# Minibinder variants against Dictyostelium putative glycine cleavage system H protein 3

Target, putative glycine cleavage system H protein 3 from Dictyostelium discoideum: MISNFLKSNNIKNNSPFRSFCTRYSESHEWIKFNHRNKTCTLGITKYASDQLKSIVNINLPDLNSTITRKQPFGNIESTKTVADLFSDVDGKAVLLNSDVIVDPTIVSHSPEDKGWLIKMESNDFESFNKMMTKSEYGQFLKDINKSNV

Starting design, a 63-residue minibinder: SEKEAKKMSIIIQLIDLMNKLAPEIPKLEKAAAKGDKKAAMQAKAQKRSFKQARRHLASVLAQ

Structure prediction before any mutation:
Amino acid sequence: MISNFLKSNNIKNNSPFRSFCTRYSESHEWIKFNHRNKTCTLGITKYASDQLKSIVNINLPDLNSTITRKQPFGNIESTKTVADLFSDVDGKAVLLNSDVIVDPTIVSHSPEDKGWLIKMESNDFESFNKMMTKSEYGQFLKDINKSNV
Amino acid sequence: SEKEAKKMSIIIQLIDLMNKLAPEIPKLEKAAAKGDKKAAMQAKAQKRSFKQARRHLASVLAQ
Repeated sequence: MISNFLKSNNIKNNSPFRSFCTRYSESHEWIKFNHRNKTCTLGITKYASDQLKSIVNINLPDLNSTITRKQPFGNIESTKTVADLFSDVDGKAVLLNSDVIVDPTIVSHSPEDKGWLIKMESNDFESFNKMMTKSEYGQFLKDINKSNV
Repeated sequence: SEKEAKKMSIIIQLIDLMNKLAPEIPKLEKAAAKGDKKAAMQAKAQKRSFKQARRHLASVLAQ
């Protein structure tokens, strides 16, 4: 039966790894990956949002464009600086958040929820699994804060 | 078909973005005219976004 198959292949079902996982990059993007339908959502972390301060513009890629690791796909402009946007997974941009294009302050106030930037189609699970977990990202932030002090 | 459904999804998203930007740009321009420099920056950026969406829509419709 399907329930027995799932039980025998996924005995550790208390983890969120079955449907959605969120992981983090060193460039301060988060990716929430849905392994079932091979889609993911990308945005910037609260740390990145706080570092940028007053966001005035968000430049996102064209729909249906290829998103390639190591290549910037867009940027965020603040009153002081411009930060490039990267994805640690390969994919294709299939949805843009029109709300943040119209009102970039959503990214300042809700970067990890309402302030998502793009949704992608992606089967790049190998790259996703190399990204930091929430715990590892927390430690990473502590490490860079020590370096800056 | 899957290709036709994806094409329609792109068209809908571009039209939705243009419809959201169209009323905001005049509001930002009015604020910019009163000396709001952030509004001036945002107006320029939103005009660029609108033009990009219109150009992309034209390209998709020509396919």

The site on the target combined exposed hydrophobic residues with polar neighbours. Binder helix 1 ran from the target loop residue Leu63, past the strand containing Val94, to a helix carrying Ser98, Asp99, Ile101 and Val102. Binder helix 2 lay along the target strand bearing Val56, Asn57 and Asn59, and reached the loop at Asp62.

All structures and binding effects were computed, and none was measured. Each trial was made on the current lead, meaning the best design up to that point.

## Trial 1: Q46N

Q46N shortened Gln46 in binder helix 2, which hydrogen-bonded to the backbone of target Val102. The edit lowered predicted affinity, and the starting design remained the current lead. The variant could not be placed reliably on the target. Asparagine keeps the amide but is one methylene shorter, so it may have been unable to reach the backbone.

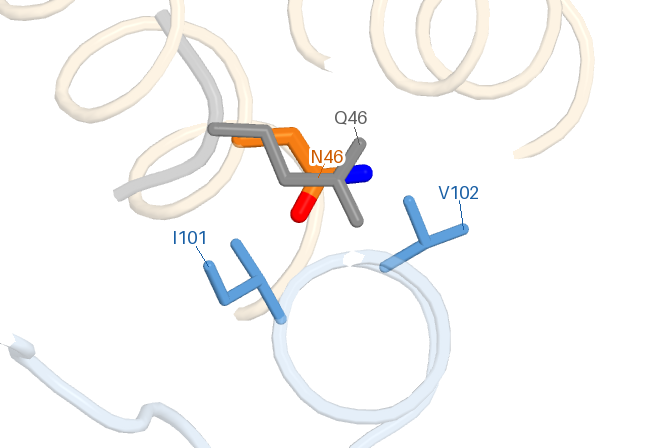
Q46N beside target Ile101 and Val102, with the old side chain in gray, the new one in orange and target residues in blue. Each close-up shows one of several predicted models, with close polar atoms joined by dashes; some don't hold up in repeat predictions, and the text doesn't count them.

## Trial 2: D16Q+L17T

D16Q+L17T changed neighbours in binder helix 1: Asp16 grazed target Ser98, while Leu17 packed against target Ser98 and Ile101. The variant was predicted to bind far less tightly than the current lead and was dropped. Its pose was too uncertain to assign contacts. A short, polar threonine could plausibly have removed the leucine's hydrophobic packing, but neither edit was tested alone.

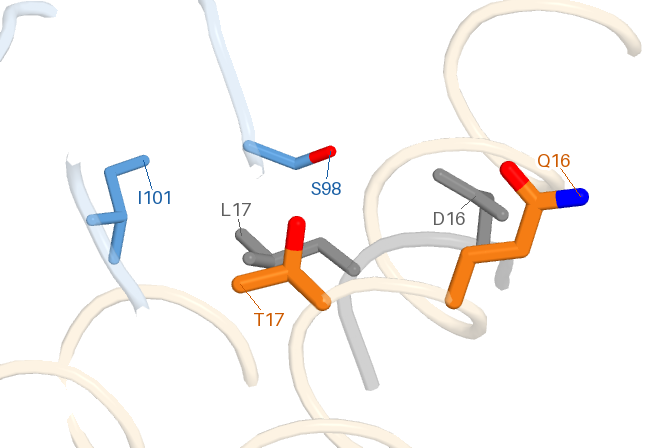
D16Q+L17T with target Ser98 and Ile101.

## Trial 3: Q42I

Q42I replaced Gln42 in binder helix 2, which rested against target Val56. In the current lead, the edit appeared unfavorable to modelled binding and was not kept. No dependable pose emerged, leaving the cause unclear. Although isoleucine seems a natural partner for valine, its branch near the backbone may have fitted less well than flexible glutamine.

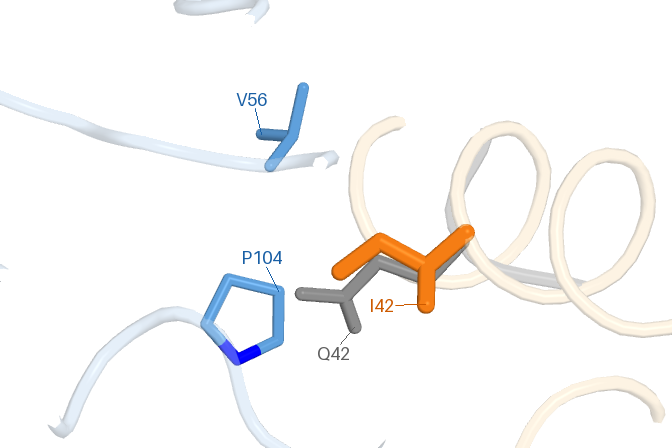
Q42I, overlaid on the earlier design's pose, with target Val56 and Pro104.

## Trial 4: Q46I

Q46I put a hydrophobic side chain in place of binder Gln46, the hydrogen-bond partner of the target Val102 backbone. The result was far poorer predicted binding, and the current lead stood. The variant's contacts could not be established. Isoleucine's side chain cannot form hydrogen bonds, so this result and Q46N together suggested that both the amide and its reach mattered.

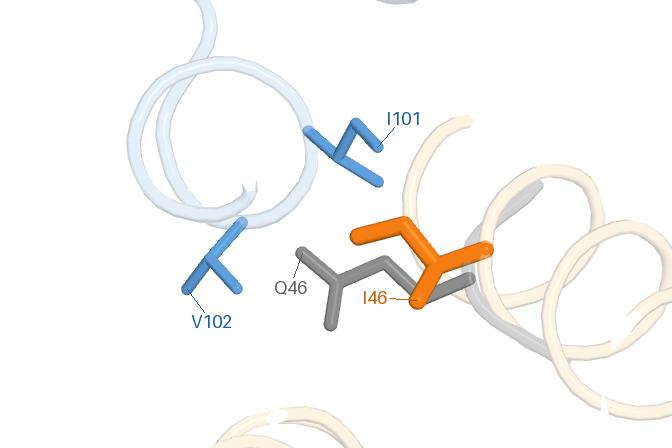
Q46I, overlaid on the earlier design's pose, with target Ile101 and Val102.

## Trial 5: E24N

E24N exchanged Glu24 in binder helix 1, which only brushed target Val102, for a shorter, neutral residue. With this edit, the binder was expected to outbind the current lead by a wide margin, and E24N was carried forward.

Binder Asn24 packed against target Val102, as did binder Lys20. Binder Gln13 gained a hydrogen bond to the backbone of target Leu96, and binder Met41 reached target Thr79. Removing a charge beside a hydrophobic residue may have reduced the cost of shedding water and let both helices settle more closely.

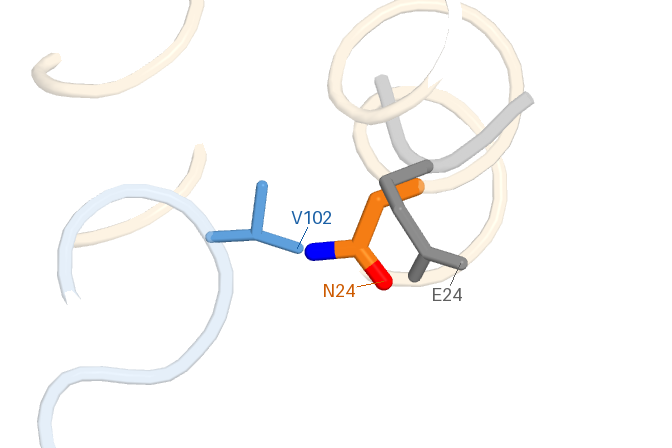
E24N next to target Val102.

## Trial 6: D16I

D16I replaced binder Asp16, which by now hydrogen-bonded to target Ser98. The edit left predicted affinity about unchanged and was not adopted. Binder Ile16 made only glancing contact with that serine. The hydrogen bond probably contributed little, as often happens when water can serve as an alternative partner.

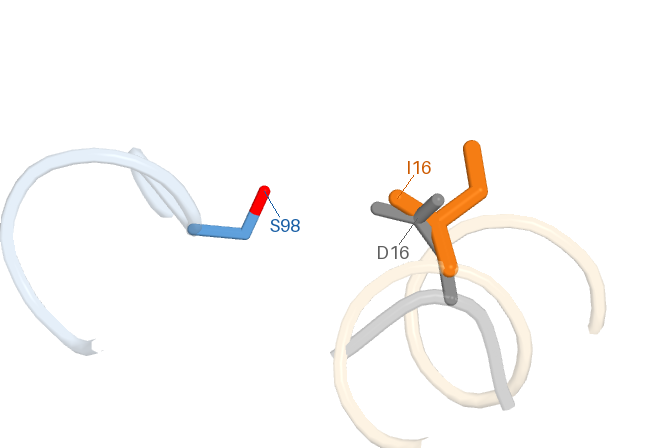
D16I beside target Ser98.

## Trial 7: S49T

S49T added a methyl group to Ser49 in binder helix 2, which lightly touched target Asn57 and Ile101. The variant was predicted to bind more tightly than the current lead and took its place, carrying E24N+S49T.

Binder Thr49 still only grazed target Ile101. Packing was lost between binder Lys20 and target Val102, binder Met41 and target Thr79, and binder His56 and target Asp62. These contacts did not explain the gain.

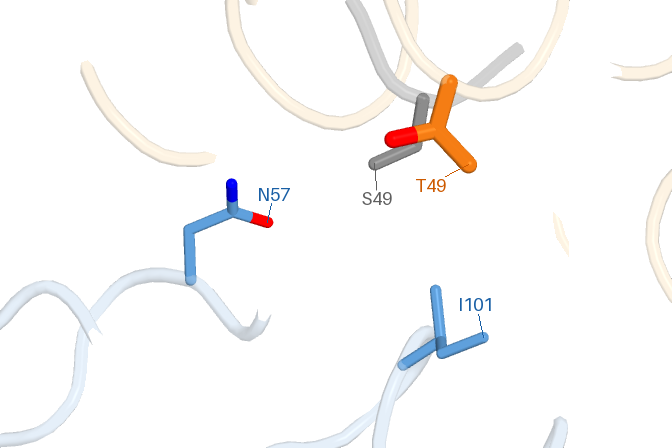
S49T with target Asn57 and Ile101.

## Trial 8: K6R+A45G

K6R+A45G altered both helices. Binder Lys6 formed a salt bridge with target Glu121 near the like-charged target Lys92, and binder Ala45 packed against target Asn57. The pair appeared favorable to computed binding, and both edits joined the current lead.

Binder Arg6 kept the same charged neighbours, while Gly45 scarcely met target Asn57. Binder Met41 gained a backbone hydrogen bond to that asparagine, binder Arg48 hydrogen-bonded to target Asn59, and binder Lys20 again packed against target Val102. Glycine may have let helix 2 approach the strand, or arginine may have made a better salt bridge; the two effects were not separated.

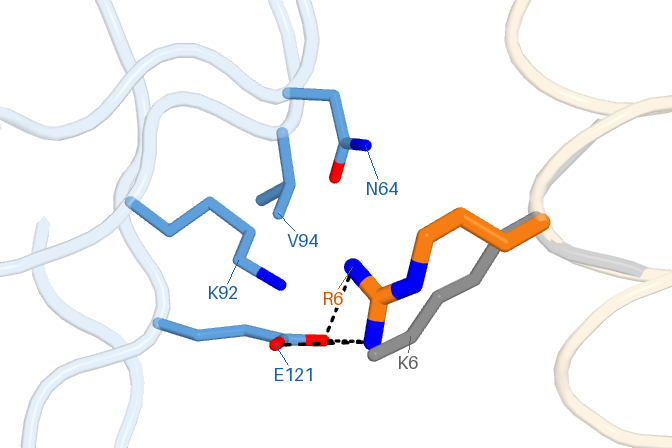
K6R with target Asn64, Lys92, Val94 and Glu121.

## Trial 9: K38Y

K38Y replaced Lys38 in binder helix 2, which hydrogen-bonded to target Ser54 and lay against target Val56. Predicted binding was essentially unaffected, and lysine was retained. Binder Tyr38 gave up both contacts and packed against target Thr79. Either the exchange was roughly even or this position contributed little.

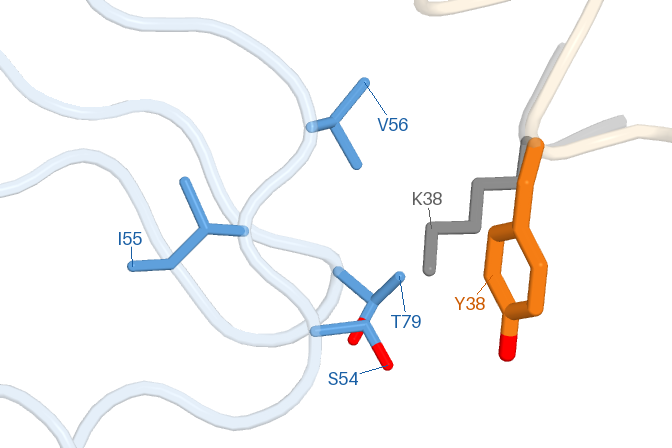
K38Y with target Ser54, Ile55, Val56 and Thr79.

## Trial 10: G45W

G45W placed a large ring system at binder Gly45, which had minimal contact with target Asn57. With tryptophan included, the binder was expected to underperform the current lead, so glycine stayed.

Binder Trp45 packed against target Val56, Asn57 and Glu77. However, binder Met41 lost its packing with target Val56 and its backbone hydrogen bond to target Asn57, and binder Lys20 no longer packed against target Val102. The bulky ring probably wedged the helix away from the strand, costing more than its own contacts supplied.

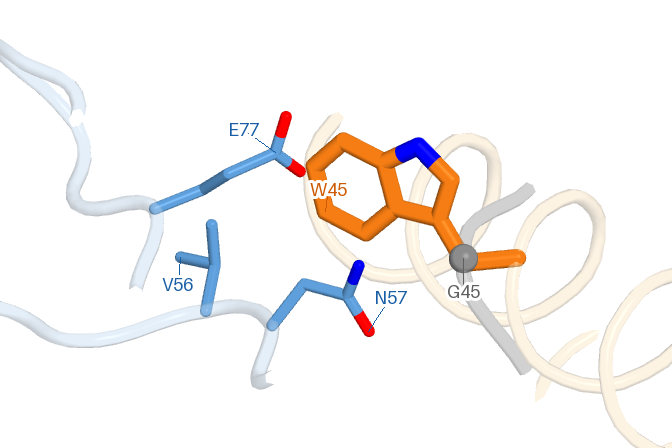
G45W with target Val56, Asn57 and Glu77.

## Trial 11: I10F

I10F enlarged Ile10 in binder helix 1, which sat against target Leu63 and Asn64. The edit kept modelled affinity about the same and was not taken up. Binder Phe10 preserved both contacts and added target Val94. There appeared to be room for a larger hydrophobic residue, but no net benefit from it.

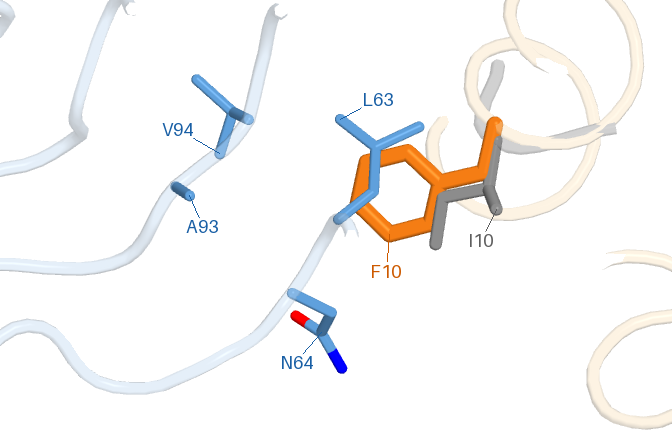
I10F with target Leu63, Asn64, Ala93 and Val94.

## Trial 12: Q46I

Q46I was tried on the updated lead, where binder Gln46 still hydrogen-bonded to the backbone of target Val102. The variant was predicted to bind less tightly than the current lead and was set aside. Binder Ile46 only skimmed target Asn57, Ile101 and Val102, and binder Gln13 lost its bond to the target Leu96 backbone. Loose nonpolar contact seemed a poor substitute for the hydrogen bond, consistent with both earlier trials at this position.

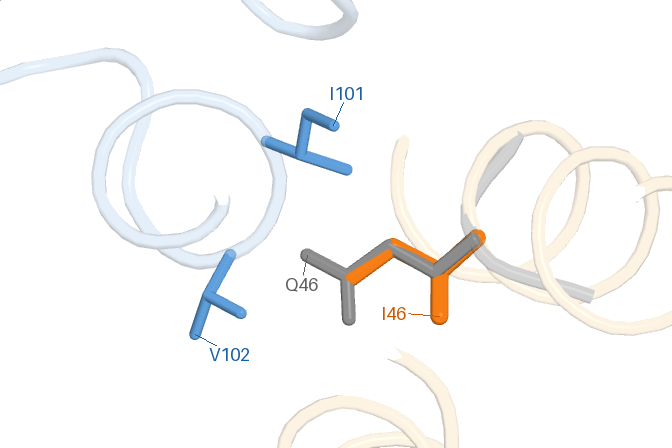
Q46I beside target Ile101 and Val102.

## Trial 13: K38P+H56Y

K38P+H56Y changed two residues in binder helix 2. Lys38 contacted target Ser54 and Val56, and His56 leaned on target Asp62. Together the edits seemed inconsequential for predicted binding, and neither was kept.

Binder Pro38 packed against target Thr79, and binder Tyr56 hydrogen-bonded to the backbone of target Leu63. Binder Gln52 lost its hydrogen bonds to target Asp62 and the target Leu60 backbone. Gains and losses may have balanced, with proline perhaps tolerated because it sat early in the helix.

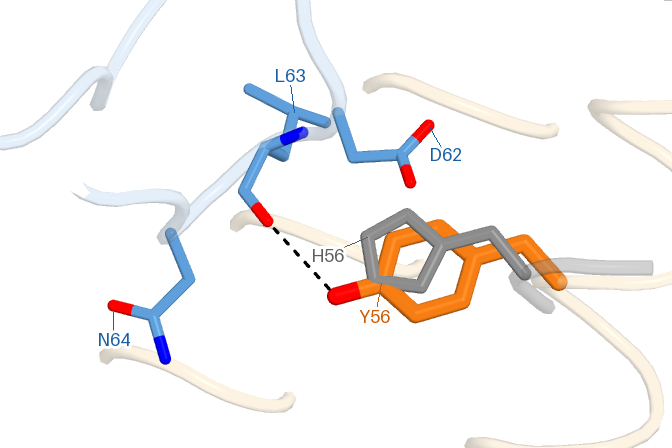
H56Y with target Asp62, Leu63 and Asn64.

## Trial 14: D16H

D16H put an imidazole ring in place of the carboxylate of binder Asp16, which hydrogen-bonded to target Ser98. Computed binding was effectively unchanged, and aspartate stayed. Binder His16 merely brushed the serine. As with D16I, the hydrogen bond looked dispensable.

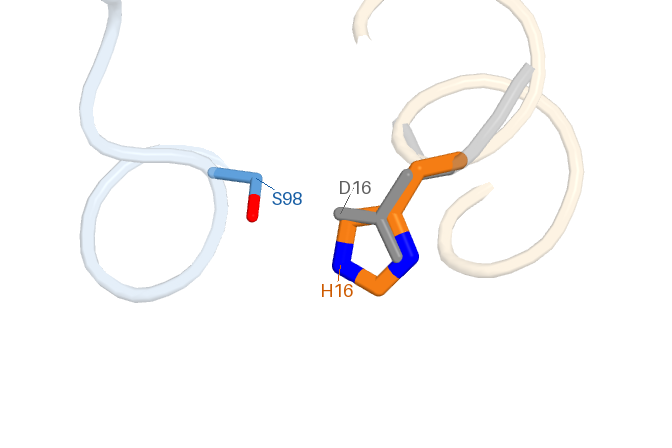
D16H beside target Ser98.

## Trial 15: H56Y

H56Y alone replaced binder His56, which packed against target Asp62. With this edit, the binder was expected to track the current lead closely, and histidine was retained. Binder Tyr56 packed against target Asp62 and Leu63 and hydrogen-bonded to the latter's backbone. Binder Gln52 again lost its bonds to target Leu60 and Asp62, suggesting that tyrosine traded one hold on this loop for another.

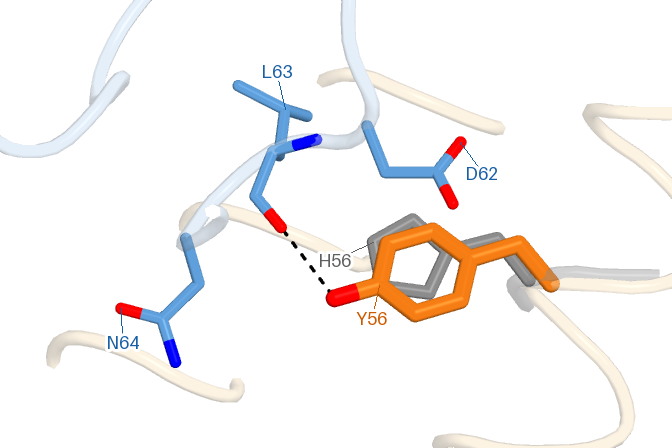
H56Y near target Asp62, Leu63 and Asn64.

## Trial 16: M41N

M41N replaced binder Met41, which packed against target Val56 and made a backbone hydrogen bond to target Asn57. The edit left predicted affinity about where it was and was not carried forward. Binder Asn41 kept the hydrogen bond but lost the packing, and binder Lys20 stopped packing against target Val102. The methionine side chain therefore seemed to add little, while the backbone bond did not depend on it.

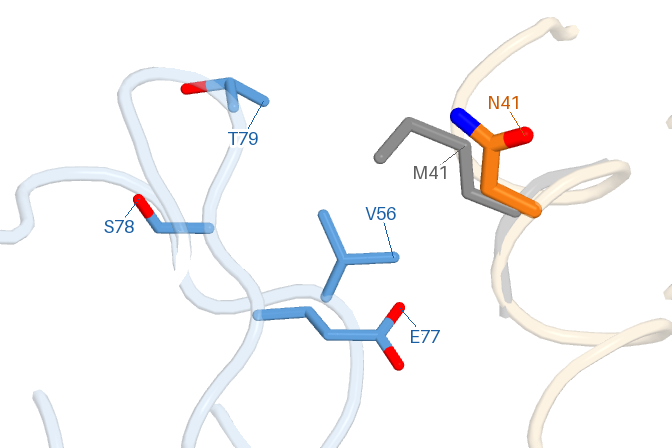
M41N with target Val56, Glu77, Ser78 and Thr79.

## Trial 17: R48S

R48S shortened binder Arg48, which hydrogen-bonded to target Asn59 and formed a salt bridge with target Glu77. The variant was predicted to bind about as tightly as the current lead, which stayed in place. Binder Ser48 had no consistent contact with the target. The arginine's interactions may only just have repaid the cost of desolvating and ordering a long, charged side chain.

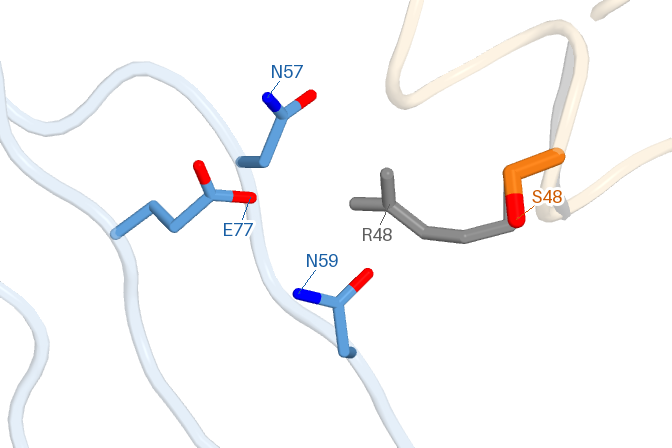
R48S with target Asn57, Asn59 and Glu77.

## Trial 18: L14F+L21I

L14F+L21I changed two leucines in binder helix 1: Leu14 packed against target Leu63, and Leu21 against target Val102. The outcome was far poorer predicted binding, and both edits were discarded.

Binder Phe14 still met target Leu63, but Ile21 only grazed target Ile101 and Val102. Binder Lys20 lost its packing with that valine, and binder Gln52 lost its bonds to target Leu60 and Asp62. Phenylalanine's bulk, isoleucine's different branching, or both may have shifted the binder, even though each position stayed hydrophobic.

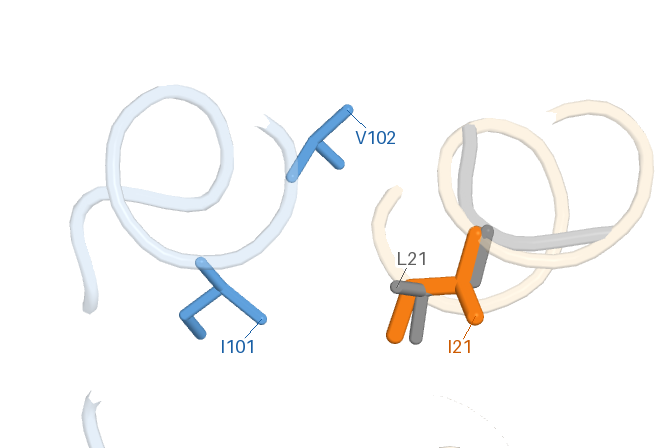
L21I with target Ile101 and Val102.

## Final design

The best design was the one from trial 8, carrying K6R+E24N+A45G+S49T. It was predicted to bind far better than the starting design, and its interface was modelled with confidence.

Final sequence: SEKEARKMSIIIQLIDLMNKLAPNIPKLEKAAAKGDKKAAMQAKGQKRTFKQARRHLASVLAQ

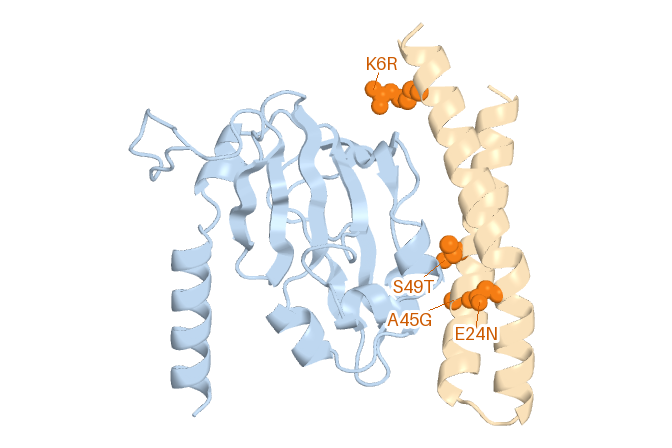
The whole final complex, with the target in pale blue, the binder in pale orange and side chains that differ from the start as orange spheres.

## What this target wants from a binder

The predictions favored a close fit around target Ile101 and Val102. Binder position 46 did best with glutamine, whose amide reached the target backbone, and position 24 did far better with neutral asparagine than with glutamate. Leucines at binder positions 14, 17 and 21 covered the hydrophobic surface from target Leu63 to Val102 and appeared worth keeping, although that evidence came only from paired edits. Binder Gln13, Lys20 and Gln52 supplied polar contacts but were never varied.

Along binder helix 2, the predictions favored glutamine over isoleucine at position 42, a small residue at 45 and threonine over serine at 49. Binder Gly45 and Arg6, the latter paired with target Glu121, were shown to help only in combination. Binder positions 10, 16, 38, 41, 48 and 56 each accepted a substitution with little predicted effect.

The changes to avoid were shortening or removing the amide at binder position 46, adding a bulky ring at 45, and making the paired edits that reshaped the helix 1 leucines. Extra contacts at an edited residue did not by themselves improve predicted binding, particularly when existing ones were displaced.